The target is a Cupin 2 conserved barrel domain-containing protein, or possibly one domain of it. The site is a patch of β-strands and adjoining loops, and the binder is a nanobody (VHH).

Target sequence: MTMISKDRDVAFHRKGWGYEKLMANSELYCGKLLVVETGLRCSIHFHKLKDETFYIQDGCIIMRVWEDDSHGWPTGPMVFLEEFPNIEHGSEFLMEKGDRLVIPPNTPHQFIGVDAQSTIIEISTQHFEDDSYRIQKGD

Starting nanobody: DVQLQASGGGSVQAGGSLRLSCVASQNVQDMIFIGWYRQVPGSQRERVALIWGRNIAYAGSVEGRFTISRDNAKNSIYLQMNNLKPEDSAVYYCRALLDGDYWGQGTQVTVSS

Modelled complex:
Amino acid sequence: MTMISKDRDVAFHRKGWGYEKLMANSELYCGKLLVVETGLRCSIHFHKLKDETFYIQDGCIIMRVWEDDSHGWPTGPMVFLEEFPNIEHGSEFLMEKGDRLVIPPNTPHQFIGVDAQSTIIEISTQHFEDDSYRIQKGD
Amino acid sequence: DVQLQASGGGSVQAGGSLRLSCVASQNVQDMIFIGWYRQVPGSQRERVALIWGRNIAYAGSVEGRFTISRDNAKNSIYLQMNNLKPEDSAVYYCRALLDGDYWGQGTQVTVSS
């Protein structure tokens, strides 16, 4: 059934680093709006299923990415200690308005806000709540 | 609290060079990021150059012409601006993020054709 959804009815989730709005989540695809505040960051995390693209709609962020997944990534609360052997080998990119980056499954990543209220459009495959594996807590 | 004092602005003909300095009241190596922005009247501030950790990024319009550097002993950053163009005319601000988001007072750069 085709129907309009008003902004006030879009799922909204407050985060320590800002907020996200879930624009779409179907069996075929997911779209999110992410707004990140200056200096605040999401967790370092990865997904086993989700294939996603981050597009910078406004502002500027630093994106940290760990592309070596040959060893598997540990999960759980104790992962924040010296049990994460490759955290120091991440690549960091300054991403500005109009830039995009593809994050395949099993690719740890973290964004950090540089400009006030930087806006990111996340385009991905279907989102599942139990498909997020946190390596290090963010803000 | 971080206080930032920018200096080194002035007037120069196109093709010339200027070097901006920004002195911080706290250690610049402790900043999450630190760098230079610029603003022409009626426009938003534009990011020119940024340092975070060992990384440096430049705006495309200045890459190859401007160089940002850091002197931890003097709690300072610098912007060496070479081959200046009239469109580089602006007020230049240093900015640092630590426990808050801090801005210097700005220094005027004017490039005449």
């Amino acid at each position: 059934m085709t129907m309009i959804s008003k902004d006030r009815d879009v799922a909204f989730h407050r985060k320590g680093w800002g907020y996200e709005k879930l624009m779409a989540n179907s069996e075929l695809y997911c779209g999110k709006l992410l707004v990140v505040e200056t200096g605040l960051r999401c967790s370092i995390h990865f997904h086993k299923l989700k294939d996603e693209t981050f597009y910078i709609q406004d502002g500027c962020i630093i994106m940290r990415v760990w592309e070596d997944d040959s060893h598997g990534w540990p999960t759980g609360p104790m992962v924040f200690l010296e049990e994460f052997p490759n955290i120091e080998h991440g690549s960091e990119f300054l991403m500005e308005k109009g830039d995009r980056l593809v994050i395949p499954p099993n690719t740890p990543h973290q964004f950090i806000g540089v400009d006030a209220q930087s806006t990111i459009i996340e385009i991905s495959t279907q989102h599942f709540e139990d498909d997020s594996y946190r390596i290090q807590k963010g803000d | 609290d971080v206080q930032l004092q920018a200096s080194g602005g002035g007037s120069v003909q196109a093709g010339g060079s200027l070097r901006l300095s920004c002195v911080a009241s706290q250690n610049v190596q402790d900043m999450i990021f630190i760098g230079w922005y610029r603003q022409v009247p009626g426009s938003q501030r534009e990011r020119v150059a940024l340092i975070w950790g060992r990384n440096i990024a430049y705006a495309g319009s200045v890459e190859g012409r401007f160089t940002i550097s850091r002197d931890n002993a003097k709690n300072s950053i610098y912007l060496q601006m070479n081959n200046l163009k009239p469109e580089d005319s602006a007020v230049y601000y240093c900015r640092a993020l630590l426990d808050g988001d801090y801005w210097g007072q700005g220094t005027q750069v004017t490039v005449s054709s």

Every structure here, and the effect of every change, is inferred by computation rather than measured. Numbering runs sequentially along each chain and follows no antibody scheme.

The target's strands present hydrophobic I62 and L94 alongside acidic E92 and E96, while its loops supply T38, V114 and D115. At the start, the binder's CDR2 lies against the strands, CDR1 meets target V114, and CDR3 reaches the loops. Binder framework residues Y37 and R47 add a hydrogen bond to target D115 and a salt bridge to target E96, respectively. Each variant is built on the best design so far, called the template.

## Variant 1: D101K

Binder D101, in CDR3, rests against target T38, and D101K reverses its charge. On this binder, the change is predicted to make binding far looser. The variant cannot be placed on the target with confidence. The acidic side chain may help organize CDR3, but the T38 contact alone does not explain so large a loss.

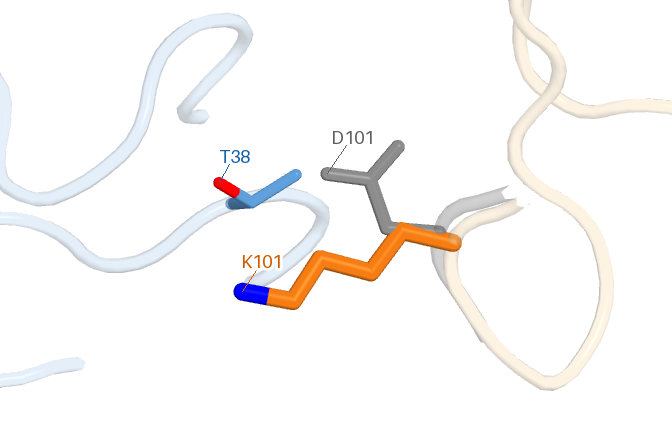
D101K near target T38, with the variant laid onto the earlier pose, the old side chain gray, the new one orange and target residues blue. Only one of the repeated predictions is pictured each time, with dashes for its possible hydrogen bonds; the text follows the consensus of the predictions, so the two can differ.

## Variant 2: F33M

Binder F33, in CDR1, sets its ring against target V114. F33M substitutes a flexible hydrophobic chain. The computed verdict is a loss. M33 only grazes V114, binder Y37 and R95 lose their bonds to target D115, and binder A57 leaves target L94. In this template, the ring may steady the surrounding contacts.

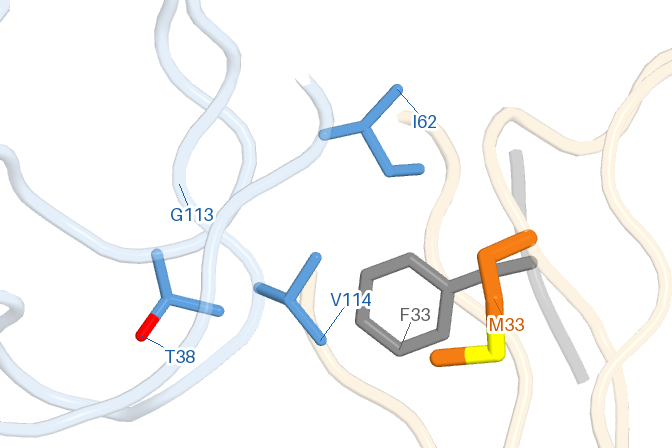
F33M with target T38, I62, G113 and V114.

## Variant 3: L97N

Binder L97, in CDR3, leans on target T38. L97N puts a polar amide of similar size there. The variant's predicted binding outperforms the template's, and the change is carried forward. N97 lightly brushes target T38 and G39, while binder I32 gains packing against G39. This loop may suit a polar neighbor better than a hydrophobic one.

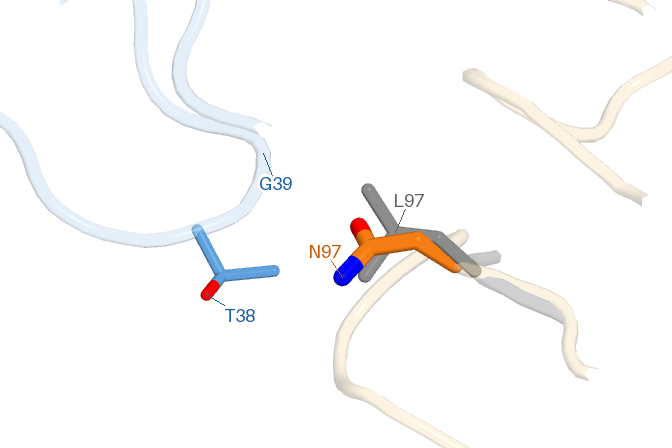
L97N beside target T38 and G39.

## Variant 4: G53S

Binder G53, in CDR2, has no consistent target contact, and G53S adds a small hydroxyl side chain. With this change, the binder is expected to hold the target about as tightly as the template does. S53 just reaches target E92, apparently too lightly to matter. The template keeps glycine.

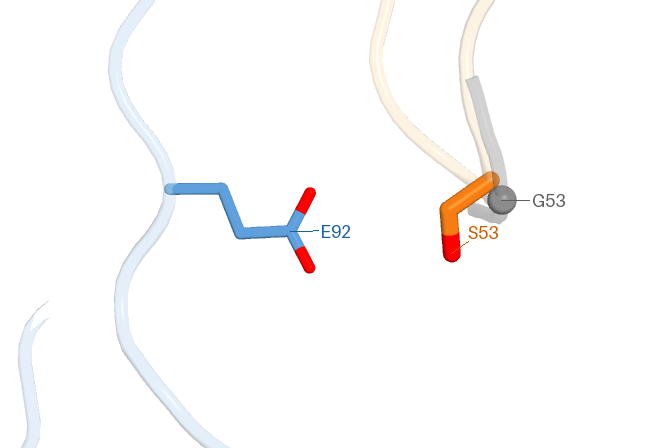
G53S near target E92.

## Variant 5: N55Q and R95F

Binder N55, in CDR2, hydrogen-bonds to target E92, and binder R95, in CDR3, to the backbone of target V114. N55Q lengthens the amide, while R95F trades a positive charge for an aromatic ring. The predicted verdict is a large loss. No reliable pose emerges. R95F is a plausible cause because phenylalanine's side chain cannot donate the hydrogen bond, but the two effects cannot be separated.

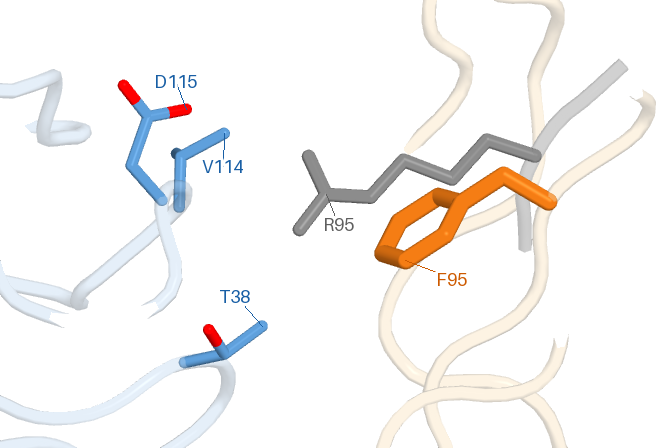
R95F with target T38, V114 and D115.

## Variant 6: F33V

F33V replaces the CDR1 ring lying on target V114 with a short, branched side chain. The variant's modelled binding falls far below the template's. V33 only skims target I62 and V114. Binder L50 gains packing against target L94, and binder R95 and N97 hydrogen-bond to target T38, without making up the difference. Valine is probably too short to fill the space.

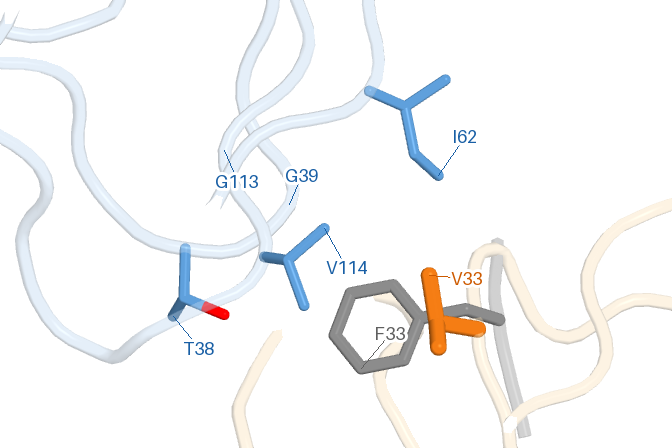
F33V with target T38, G39, I62, G113 and V114.

## Variant 7: L50N

Binder L50, in CDR2, makes glancing contact with target L94 and V114. L50N makes the position polar. This binder is predicted to hold the target far more loosely. Its placement is uncertain, so no new contacts can be read. An amide beside two hydrophobic residues may give up its water without finding a hydrogen-bond partner.

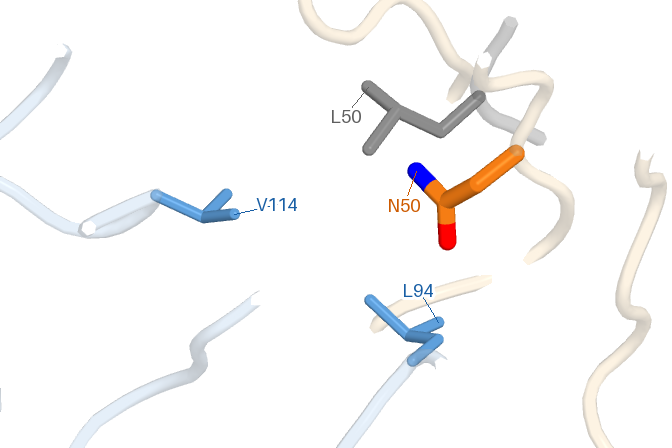
L50N near target L94 and V114.

## Variant 8: L50H

L50H puts a polar ring in place of the same leucine bordering target L94 and V114. The computed verdict is a large loss. Again the complex has no dependable arrangement. Both substitutions suggest that leucine matters more than its light contacts imply, perhaps by supporting neighboring binder side chains.

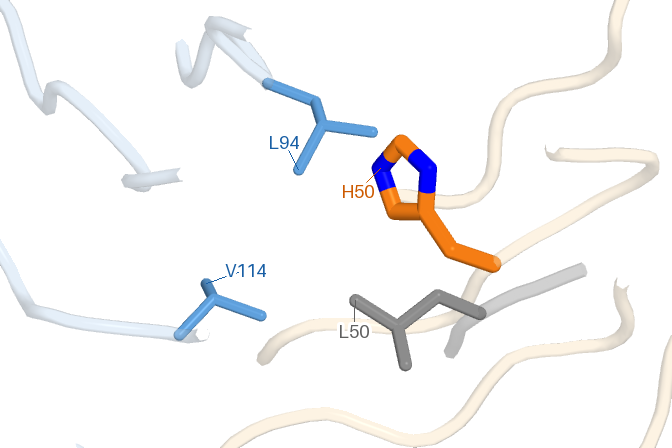
L50H near target L94 and V114.

## Variant 9: W52R

Binder W52, in CDR2, lies across target I62, E92 and L94 and hydrogen-bonds to E92. W52R brings a positive charge near that glutamate. The variant's predicted binding underperforms the template's by a wide margin. No trustworthy pose is found. Arginine could in principle pair with E92, but it probably cannot replace the indole's broad cover of the hydrophobic strands.

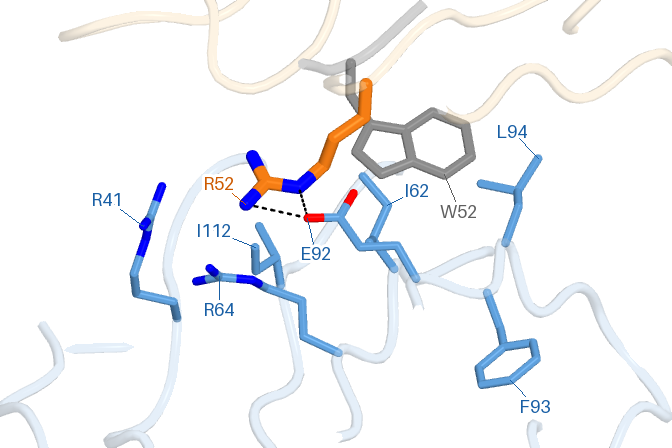
W52R with target R41, I62, R64, E92, F93, L94 and I112.

## Variant 10: F33M and A57S

Binder F33 sits against target V114, and binder A57, in CDR2, against target L94. F33M makes the first flexible, and A57S adds a hydroxyl to the second. With this pair, the binder is predicted to bind more tightly, and both changes enter the template.

M33 packs against target I62 and V114, while S57 has no steady contact. Binder I32 moves from target G39 to R64 and I112, and binder R95 gains a hydrogen bond to target T38. Binder R47 loses its salt bridge to target E96, and binder W52 a hydrogen bond to target E92. The interface appears to resettle. F33M alone was a loss on the starting design, so its value probably depends on S57, N97 or both.

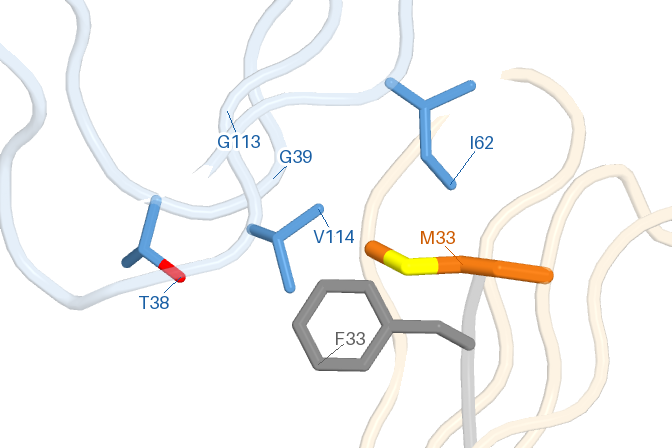
F33M with target T38, G39, I62, G113 and V114.

## Variant 11: I32L and N55G

Binder I32, in CDR1, now nestles against target R64 and I112, while binder N55 only brushes target E92. I32L moves a side-chain branch, and N55G removes a side chain. The modelled verdict is a large loss. L32 keeps I112 but loses R64, and G55 makes no lasting contact. Binder L98 also loses its backbone hydrogen bond to target R41, although binder R47 and W52 gain contacts elsewhere. A poorer fit at position 32, a floppier CDR2 or both could be responsible.

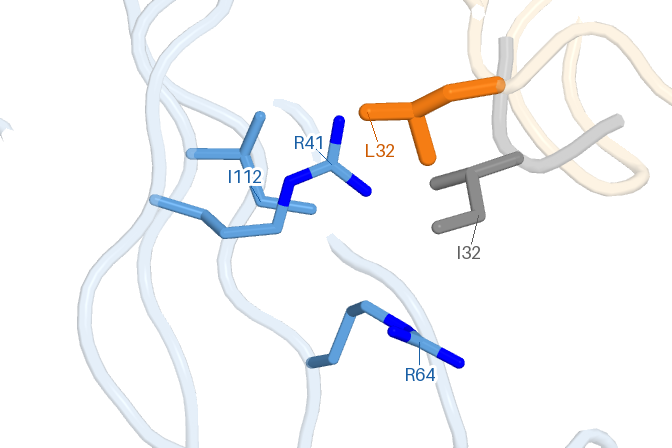
I32L with target R41, R64 and I112.

## Variant 12: I32D

I32D puts a carboxylate where the binder's isoleucine meets target R64 and I112. The variant's computed binding falls far short of the template's. D32 forms a salt bridge with target R41 in place of that packing. The charge pair apparently cannot repay the lost hydrophobic contact, even with arginines nearby.

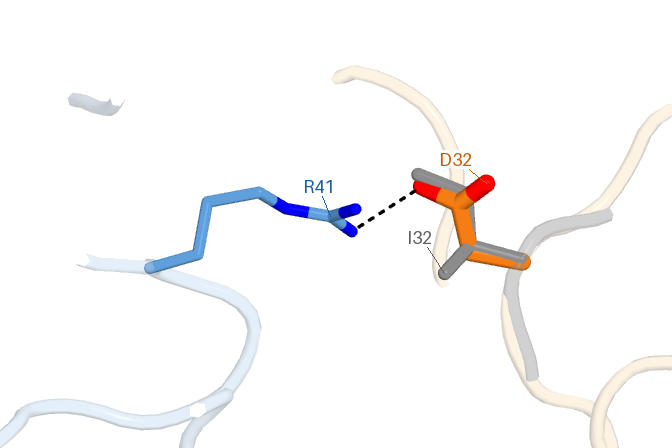
I32D beside target R41, with the old binder laid onto the new pose.

## Variant 13: I32Q and L50Y

I32Q places an amide at the binder's contact with target R64 and I112. L50Y enlarges the residue bordering target L94 and V114. Together they are expected to loosen binding greatly. The variant has no convincing placement. Lost hydrophobic packing at position 32 and crowding at position 50 are both plausible, and neither is isolated here.

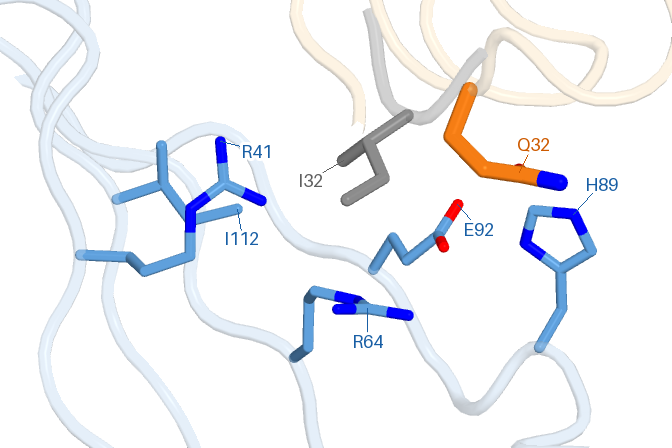
I32Q with target R41, R64, H89, E92 and I112, with the variant laid onto the earlier pose.

## Variant 14: M33Y

Binder M33 lies against target I62 and V114. M33Y returns a ring to the position, now with a hydroxyl. The predicted verdict is a gain, and Y33 joins the template. It keeps both packing contacts and adds a hydrogen bond to the backbone of target G113. Binder Y37 gains one to the backbone of target V114, and binder R47 packs against target C60. Tyrosine likely fits because it covers hydrophobic surface while satisfying a nearby backbone group.

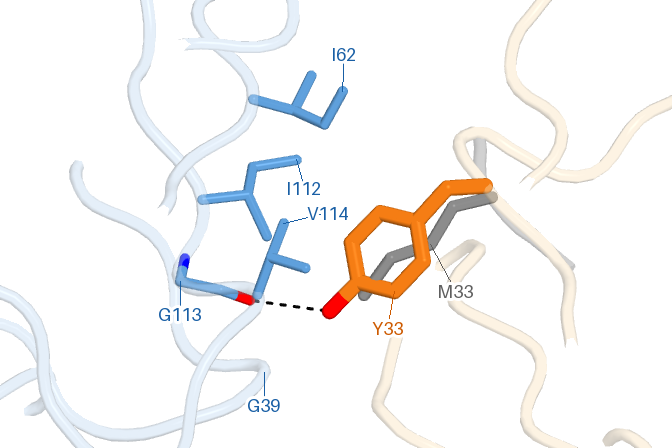
M33Y with target G39, I62, I112, G113 and V114.

## Variant 15: N97L

In this template, binder N97 hydrogen-bonds to target R41 and the backbone of target G39. N97L restores the starting residue. The variant's predicted binding greatly underperforms the template's. L97 rests on G39 but makes neither bond. Binder I32 loses its packing against target R64 and I112, and binder Y37 its bond to target V114. As in variant 3, asparagine is preferred, here probably because its bonds also hold CDR1 in position.

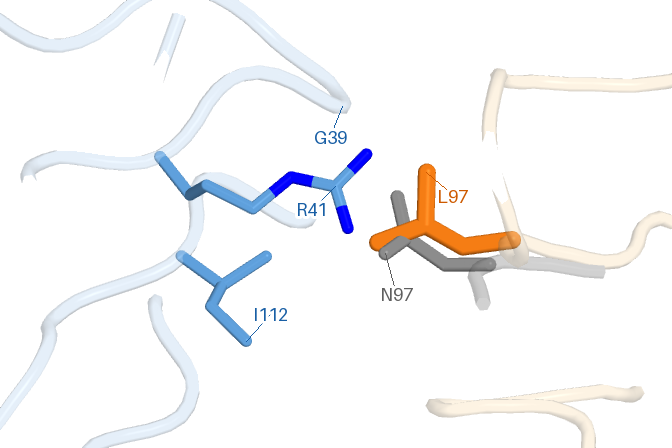
N97L with target G39, R41 and I112.

## Variant 16: G100Q

Binder G100, in CDR3, is in faint contact with target R41. G100Q adds a long polar side chain. This binder is predicted to bind much like the template, which stays unchanged. Q100 still only grazes R41, suggesting that the added atoms find little to engage.

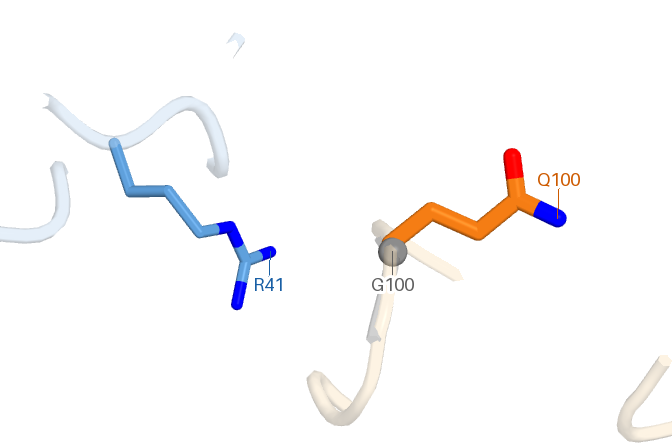
G100Q near target R41.

## The best design

The best design is variant 14, which carries F33Y, A57S and L97N relative to the start. Its predicted binding is far better than the starting nanobody's, and its interface is modelled with confidence.

Final sequence: DVQLQASGGGSVQAGGSLRLSCVASQNVQDMIYIGWYRQVPGSQRERVALIWGRNISYAGSVEGRFTISRDNAKNSIYLQMNNLKPEDSAVYYCRANLDGDYWGQGTQVTVSS

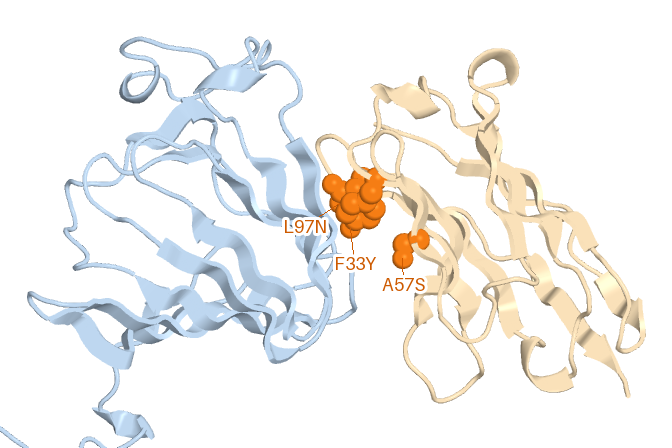
The whole final complex, with the target pale blue, the binder pale orange and side chains that differ from the start as orange spheres.

## What this target wants

The predictions favor hydrophobic cover of the target's strands, edged by hydrogen bonds to its loops. At binder position 33, tyrosine does best, packing against target I62 and V114 while bonding to the G113 backbone. Tryptophan is favored at binder position 52, across target I62, E92 and L94. Isoleucine suits position 32, against target R64 and I112, and leucine suits position 50 despite its light contacts.

At the loops, the predictions favor asparagine at binder position 97, facing target G39 and R41. Binder R95 bonds to target T38 and the V114 backbone and looks worth keeping, although it is never changed alone. The binder's L98 backbone and framework residues Y37 and R47 complete the polar edge.

The predictions argue against a short side chain at binder position 33, polar replacements at 50, aspartate at 32, arginine at 52, leucine at 97 and lysine at 101. In particular, they give no support for trading hydrophobic packing for a charge that complements a nearby target residue.